Client: The target is the head-tail adaptor from an unclassified Novosphingobium: MIAGRLTMRAAIERNEATGSDAWNAPAAPVFVSIGEPVACFIWSEKAADLVDGGKNAETETYRALFALAAPIQPRDVITTVKNRAGVEVLPGRIEIMGPIQRKHTHLECNLRRIS

The starting antibody Fv, numbered sequentially along each chain, is: VH: EVQLVQSGGGLVQPGRSLRLSCTASGFTSSDSYYSWVRQAPGKGLEWVGFIRSKANGYTTEYAASVKGRFTISRDDSKSIAYLQMNSLKTEDTAVYYCTRNDDYDEYWGQGTLVTVSS VL: DVVMTQSPLSLPVTPGEPASISCRSSQSISSSSSYLLLDWYLQKPGQSPQLLIYLDSQLNSGVPDRFSGSGSGTDFTLKISRVEAEDVGVYYCMQLHSNELFTFGPGTKVDIK

Structure prediction before any mutation:
């Protein structure tokens, strides 16, 4: 049932950088594909503006359903989302936010546009 | 062609058991759930349960009305899903449908009538 | 438990005219989201059910664009902009809640008057 509703495909990359550089700072990110595009369905949510206390930022946020076996992790980056016709429907880079909630038939999580 | 062909069913007395089969052919993905949905005569649809894929450990979920009496299983080497129905009651009388997805598309079997009557 | 209701339970229609079917859930699921886990099925006479609309408003493959879905909170609507004779059958809404399993509505029988 729900698996057939996941009509989008997301290409996903993961930061594989480890350790620190020679200055003991975190190593620069090295994003590497995690494999084949993952079955999903993504829709936009209106972000609450952050005001008072230091920021007035408008952040595009999304919610996603992913296949239950999808190998996604928090901080993974979606680079391309295509619909069933193969058309890109969500340009830019989008971060998978934690927590990733495991439901009976699928995964749910929030996403955030980062570029 | 992609299809689900159901078998089993028939007339049984209350308290007896019956096993339904759902044979899948033409599917390109093995990472799909099987679900069972029933429809009592002249009534609406009722979800019965599902079995998750191998990648999800073949775990199952059931509607409260059948939990403890019905068991869903699958044999991926034969592309068959089963519904084992134990301790049958007259209220289990229905047409039983199996369903499965292949990528974007949802497929339904033709339905199998189970009649539970004395 | 979640209870789904539909209105009307019987809907006589004239081909070429619009039709509208309502579905109501006793409990909102994913209420913080702009999308709802609600599907619409059509069961034509003598056939197995078929998916028409998934995730509130998404048309399934091969479904004509005269069908549309919308909803928010606990209230959902399926619309047919211009009914055709092939649209006869029983329409079911079905909801998947975040932590619950599938629940069908009682159905709306659409028939030509």
């Amino acid at each position: 049932m729900i698996a057939g509703r996941l009509t989008m495909r997301a290409a996903i990359e993961r930061n594989e950088a480890t350790g620190s550089d020679a200055w003991n700072a975190p190593a620069a990110p090295v994003f590497v594909s995690i494999g084949e595009p993952v079955a999903c369905f993504i829709w936009s949510e209106k972000a609450a503006d952050l005001v008072d206390g230091g920021k007035n930022a408008e952040t595009e946020t999304y919610r996603a359903l992913f296949a239950l076996a999808a190998p996604i992790q928090p901080r993974d980056v979606i680079t391309t989302v295509k619909n069933r016709a193969g058309v890109e429907v969500l340009p830019g880079r989008i971060e998978i936010m934690g927590p990733i909630q495991r439901k009976h038939t699928h995964l749910e999580c929030n996403l955030r546009r980062i570029s | 062609e992609v299809q689900l062909v159901q078998s089993g069913g028939g007339l049984v007395q209350p308290g007896r058991s019956l096993r339904l089969s759902c044979t899948a052919s033409g599917f390109t993905s093995s990472d799909s759930y099987y679900s069972w949905v029933r429809q009592a005569p002249g009534k609406g649809l009722e979800w019965v349960g599902f079995i998750r894929s191998k990648a999800n450990g073949y775990t199952t979920e059931y509607a409260a009305s059948v939990k403890g009496r019905f068991t869903i299983s699958r044999d991926d080497s034969k592309s068959i899903a089963y519904l084992q129905m134990n301790s049958l009651k007259t209220e289990d009388t229905a047409v039983y449908y199996c369903t499965r997805n292949d990528d974007y598309d949802e497929y339904w079997g033709q339905g199998t009538l189970v009649t539970v009557s004395s | 438990d979640v209870v789904m209701t539909q209105s009307p339970l019987s809907l006589p229609v004239t081909p070429g005219e619009p039709a509208s079917i309502s579905c109501r859930s006793s409990q909102s699921i994913s209420s913080s989201s702009s999308y709802l886990l609600l599907d619409w099925y059509l069961q034509k006479p003598g056939q197995s059910p078929q998916l028409l609309i998934y995730l509130d408003s998404q048309l399934n493959s091969g479904v004509p664009d005269r069908f549309s879905g919308s909803g928010s909170g606990t209230d959902f609507t399926l619309k047919i902009s211009r009914v055709e004779a092939e649209d006869v059958g029983v329409y079911y809404c079905m909801q998947l809640h975040s932590n619950e399993l599938f629940t069908f509505g009682p159905g709306t029988k659409v028939d030509i008057k």

Consultant: Every structure and binding outcome here is a prediction, with no measurement behind it.

Client: Is binding lost with VL D39G + S61D + E100D?

Consultant: Yes, predicted binding declines. VL Gly39 gives up aspartate's salt bridge to target Arg5, which also loses its hydrogen bond from VL Tyr41. VL Asp61 gains a salt bridge to target Arg84, while VL Asp100 makes no lasting contact. The Arg5 losses are a plausible cause, though not isolated. The start remains the working design.

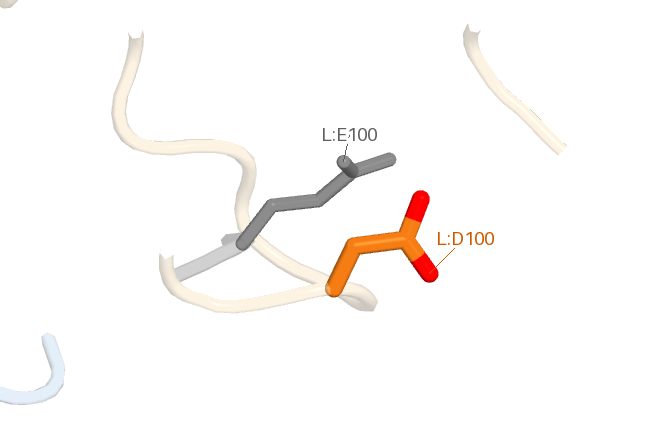
VL E100D, with old side chain gray and new orange; target residues, blue in close-ups, are too distant to appear. In every panel, a dashed line is a polar contact in that particular model; the discussion ignores those that don't recur across predictions.

Client: Were the binder to carry VH T99V, how would it fare?

Consultant: Likely on par with the working design, which stays. Threonine only grazes target Met1, so little seems lost when valine makes no stable contact.

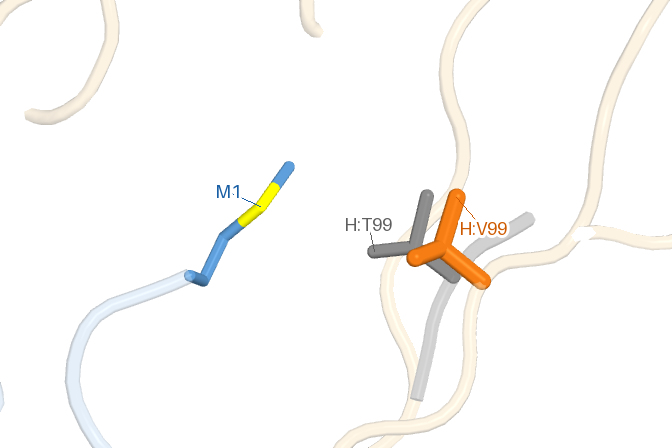
VH T99V beside target Met1.

Client: True or false: with VL S34D + L37G + D39Y, the binder no longer binds as well.

Consultant: True, it is predicted to bind far less well. Beforehand, VL Ser34 brushes target Trp43 and Glu45, VL Leu37 brushes target Leu65, His106 and Glu108, and VL Asp39 pairs with target Arg5. The mutant cannot be placed reliably, so its contacts are unknown and no single mutation can be blamed.

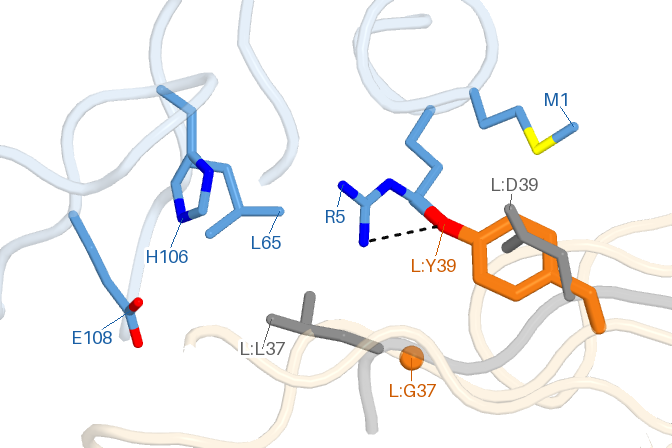
VL D39Y + L37G with target Met1, Arg5, Leu65, His106 and Glu108.

Client: True or false: VH N101D + VH D103Y + VL N99D would boost affinity.

Consultant: True, predicted affinity goes up, and this becomes the working design. VH Asp103 only skims target Ala3 and Gly4, whereas tyrosine rests against target Leu6, Ala39 and Ala67. VH Asp101 keeps asparagine's hydrogen bond to the target Met1 backbone, and VL Asp99 loses a faint contact with target His104. An aromatic ring covering a nonpolar patch may explain the gain, but the mutations are not separated.

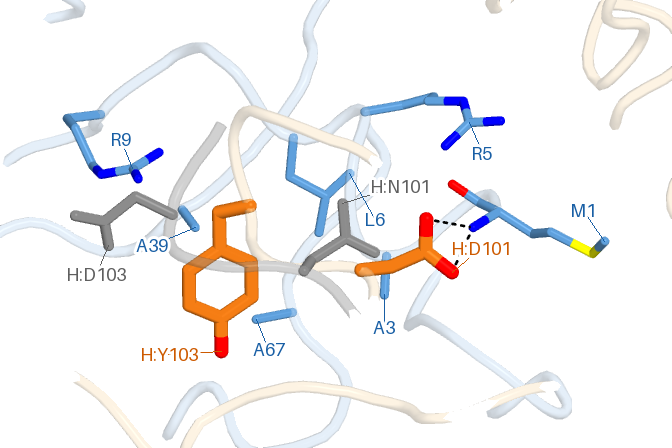
VH D103Y + N101D with target Met1, Leu6, Ala39, Ala67 and neighbors.

Client: Is VL S30L enhancing, neutral or detrimental for affinity?

Consultant: Neutral in the predictions, and not kept. Neither serine nor leucine engages the target steadily here.

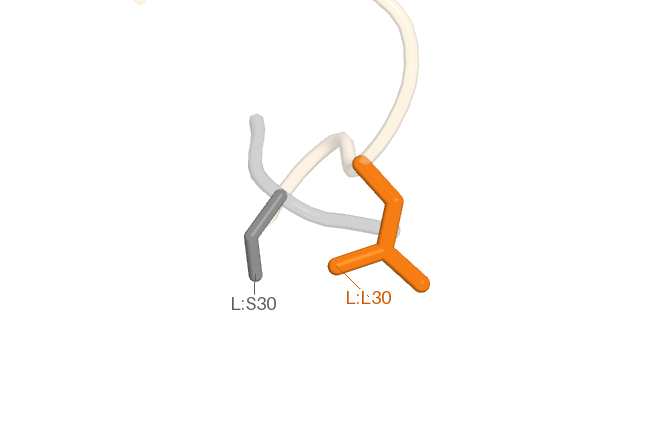
VL S30L, with no target residue close enough to draw.

Client: Is binding lost with VH D102R?

Consultant: Yes, modelled binding declines. Aspartate's backbone hydrogen-bonds to the backbone of target Gly4. Arginine holds no contact, and the backbone bond from VH Tyr104 to target Arg84 also goes. Perhaps the longer, oppositely charged side chain shifts the loop that presents these backbone groups.

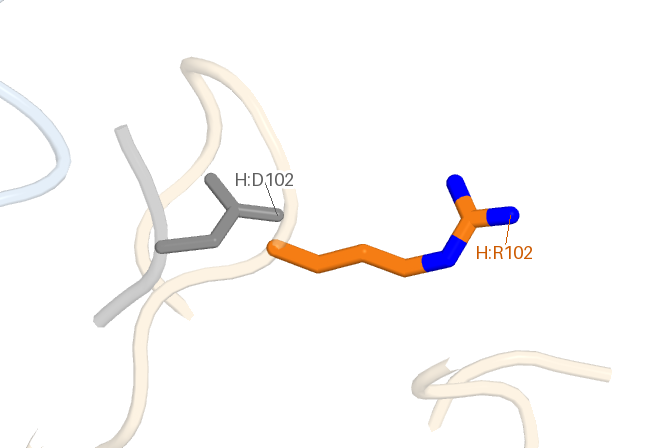
VH D102R, with the old binder laid onto the new pose and no target residue in range.

Client: How would a design with VH F50I + VL S33G + VL D39H fare?

Consultant: Likely worse than the working design. VH Phe50 lies against target His104 and Thr105, while isoleucine scarcely reaches Thr105. VL Gly33 loses serine's hydrogen bonds to target Lys103 and Glu108. VL His39 loses the salt bridge to target Arg5, and the VL Tyr41 bond to it goes again. Any of these could contribute.

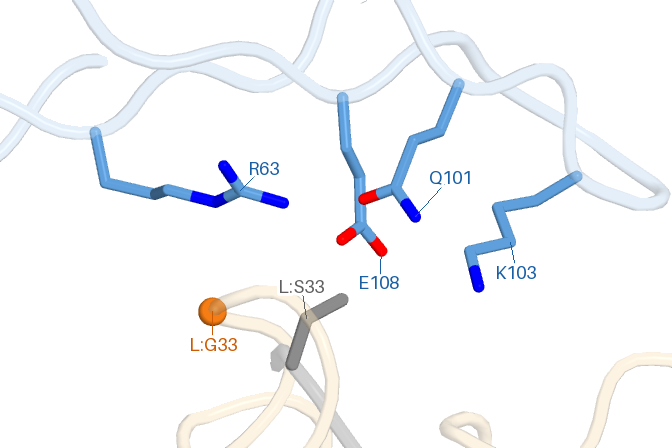
VL S33G with target Arg63, Gln101, Lys103 and Glu108.

Client: True or false: with VL L37D, the binder falls short of the working design.

Consultant: True, predicted binding is much weaker. Leucine only lightly touches target Ile2, Leu65 and His106. Aspartate makes no stable contact, and VL Tyr41 loses its bond to target Arg5. The contacts hardly explain so large a drop; placing a charge beside nonpolar residues may be costly.

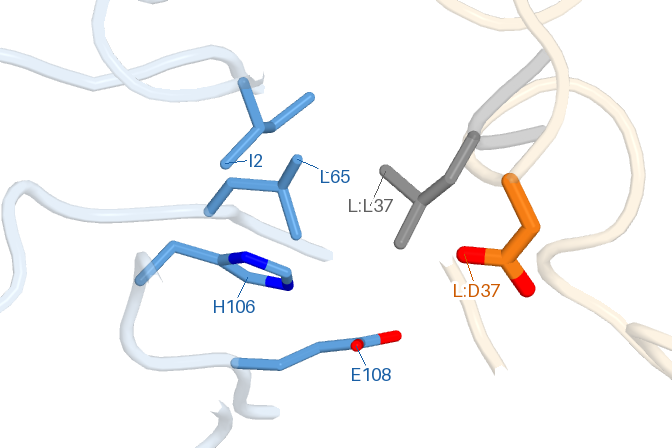
VL L37D with target Ile2, Leu65, His106 and Glu108.

Client: True or false: VH Y104Q would raise affinity.

Consultant: False; computed affinity goes down. Tyrosine lies against target Thr7, Arg9 and Arg84 and hydrogen-bonds to Arg9. Glutamine keeps only the backbone bond to Arg84. A broad ring probably suits these long, flat-ended arginines better than a flexible amide does.

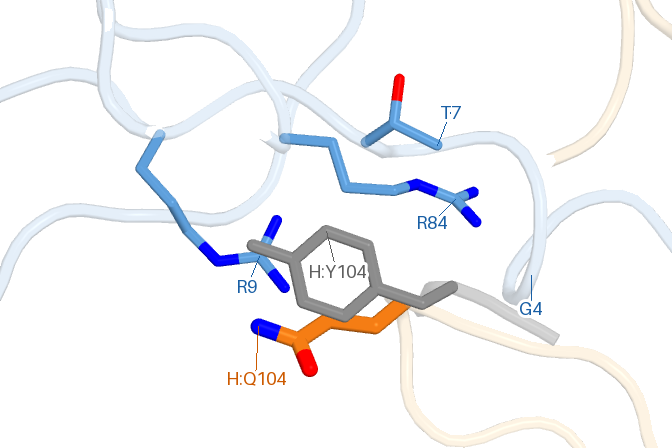
VH Y104Q with target Gly4, Thr7, Arg9 and Arg84.

Client: How would you classify VH N56D + VL L55D + VL S98R?

Consultant: Strongly detrimental to predicted affinity. In the working design, VH Asn56 contacts target Leu68, VL Leu55 sits against target Arg5, Phe41 and Leu65, and VL Ser98 grazes target His104. No dependable pose emerges for the mutant. Aspartate could suit the greasy Phe41 and Leu65 surface poorly, but that is conjecture.

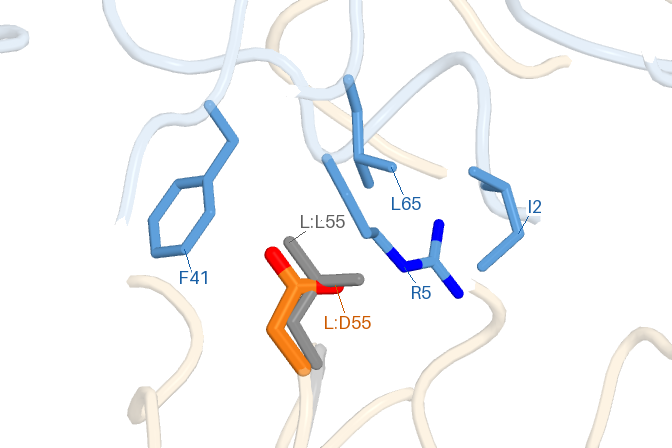
VL L55D laid onto the earlier pose, with target Ile2, Arg5, Phe41 and Leu65.

Client: Is binding lost with VH D105Y + VL D39W + VL L96H?

Consultant: Yes, it is expected to decline. VH Tyr105 still touches target Arg84, and VL Trp39 touches target Ile2 and Arg5, but the salt bridges to both arginines vanish. VL His96 turns leucine's marginal contact into packing with target Ile2 and Thr105 and a hydrogen bond to Thr105, while VH Tyr33 lets go of that threonine. Added packing apparently fails to cover the losses.

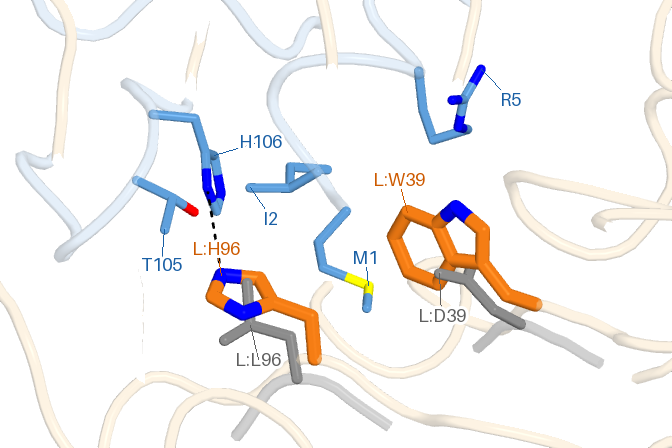
VL L96H + D39W with target Met1, Ile2, Arg5, Thr105 and His106.

Client: Were the binder to carry VH F50T, how would it compare?

Consultant: Likely worse than the working design. Threonine loses phenylalanine's packing with target His104 and Thr105. As isoleucine also makes little contact here, the ring's reach seems to matter.

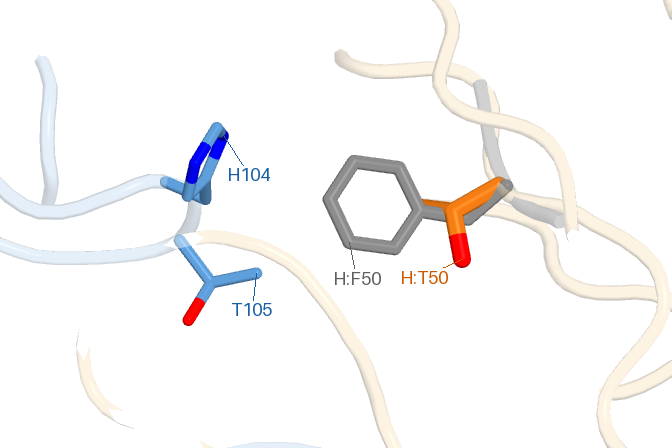
VH F50T with target His104 and Thr105.

Client: True or false: with VL Y54L, the binder no longer holds the target as well.

Consultant: True, predicted binding weakens. Leucine keeps this framework position's contact with target Arg5 but loses tyrosine's packing and hydrogen bond with target Thr7. That suggests the ring and hydroxyl are useful, and a new salt bridge from VL Asp99 to target Lys103 seems not to compensate.

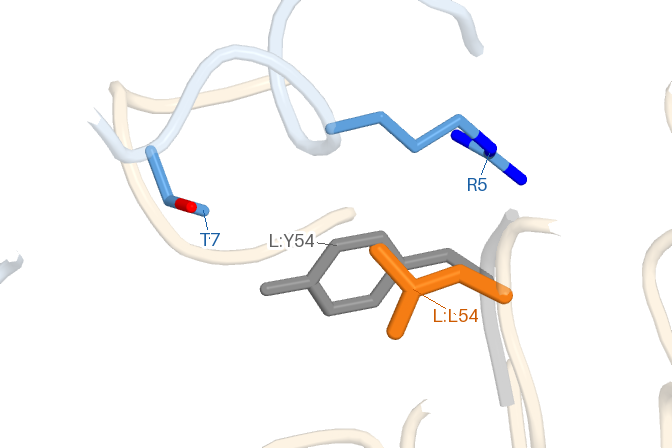
VL Y54L with target Arg5 and Thr7.

Client: True or false: VH Y33D + VH N56D + VL S33Q would boost affinity.

Consultant: False; predicted affinity stays about level, and the working design stands. VH Asp33 loses tyrosine's contacts with target Ala3 and Thr105, VL Gln33 loses serine's bonds to target Lys103 and Glu108, and VH Asp56 still touches target Leu68. New contacts, VH Ser35 with target Met1 and VH Asp101 with the target Ala3 backbone, may offset this.

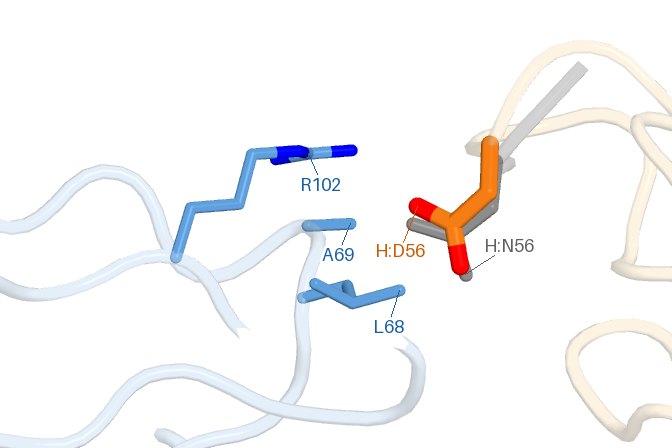
VH N56D with target Leu68, Ala69 and Arg102.

Client: Is VH Y103N + VL L101Q + VL F102Y enhancing, neutral or detrimental?

Consultant: Detrimental, as modelled. VH Asn103 leaves target Leu6, Ala39 and Ala67, and VL Gln101 loses leucine's contact with target His104. VL Tyr102 keeps target Met1, trading Thr105 packing for a bond to the target Ile2 backbone. This fits a preference for a ring at VH 103, without isolating it.

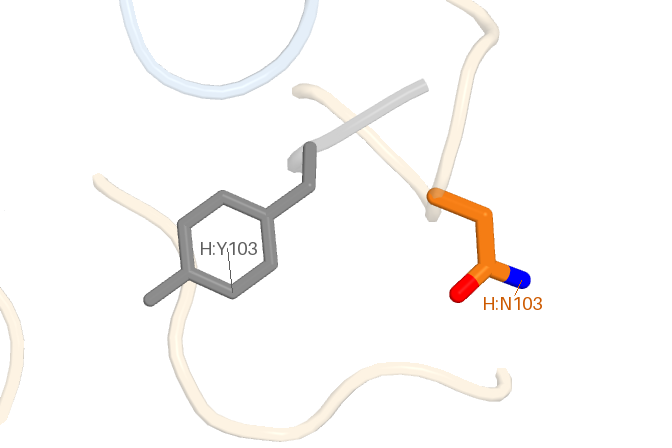
VH Y103N, with the old binder laid onto the new pose and no target residue in range.

Client: Is binding lost with VH Y33W?

Consultant: No, predicted binding improves greatly, and the mutation is kept. Tyrosine touches target Ala3 and Thr105 and hydrogen-bonds to the Thr105 backbone. Tryptophan gives up Ala3 and that bond but spans target Thr105 and Leu68, while VL Ser33 gains contact with target Trp43. The larger ring reaching a nonpolar leucine probably helps. Since the design with aspartate here holds level, tyrosine's contacts may be worth little.

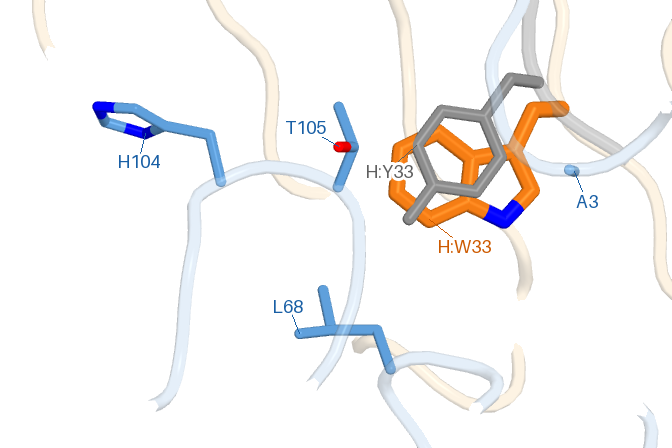
VH Y33W with target Ala3, Leu68, His104 and Thr105.

Client: Which design is best overall?

Consultant: The one carrying VH Y33W + VH N101D + VH D103Y + VL N99D, predicted to bind far better than the start, with a confidently modelled interface: VH: EVQLVQSGGGLVQPGRSLRLSCTASGFTSSDSWYSWVRQAPGKGLEWVGFIRSKANGYTTEYAASVKGRFTISRDDSKSIAYLQMNSLKTEDTAVYYCTRDDYYDEYWGQGTLVTVSS VL: DVVMTQSPLSLPVTPGEPASISCRSSQSISSSSSYLLLDWYLQKPGQSPQLLIYLDSQLNSGVPDRFSGSGSGTDFTLKISRVEAEDVGVYYCMQLHSDELFTFGPGTKVDIK

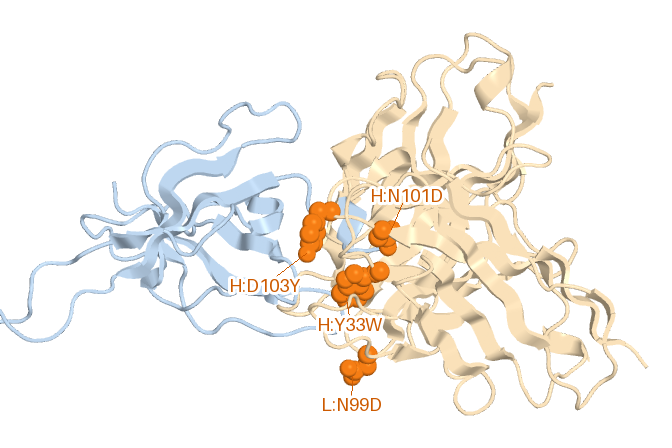
The final complex, target pale blue and binder pale orange, with side chains that differ from the start as orange spheres.

Client: What does this target want from a binder?

Consultant: The predictions favor acids facing its arginines: VL Asp39 and VH Glu106 at target Arg5, and VH Asp105 at target Arg84. Every design replacing VL Asp39 fares worse, though each carries other mutations.

They also favor aromatic rings: VH Trp33 over target Leu68 and Thr105, VH Phe50 at target Thr105, VH Tyr104 along target Thr7, Arg9 and Arg84, and VL Tyr54 at target Arg5 and Thr7. Single mutations support each of these, whereas VH Tyr103, against target Ala39 and Ala67, is supported only in combinations.

They disfavor smaller side chains at VH 50, VH 104 and VL 54, arginine at VH 102, and aspartate in place of VL Leu37 or, less certainly, VL Leu55.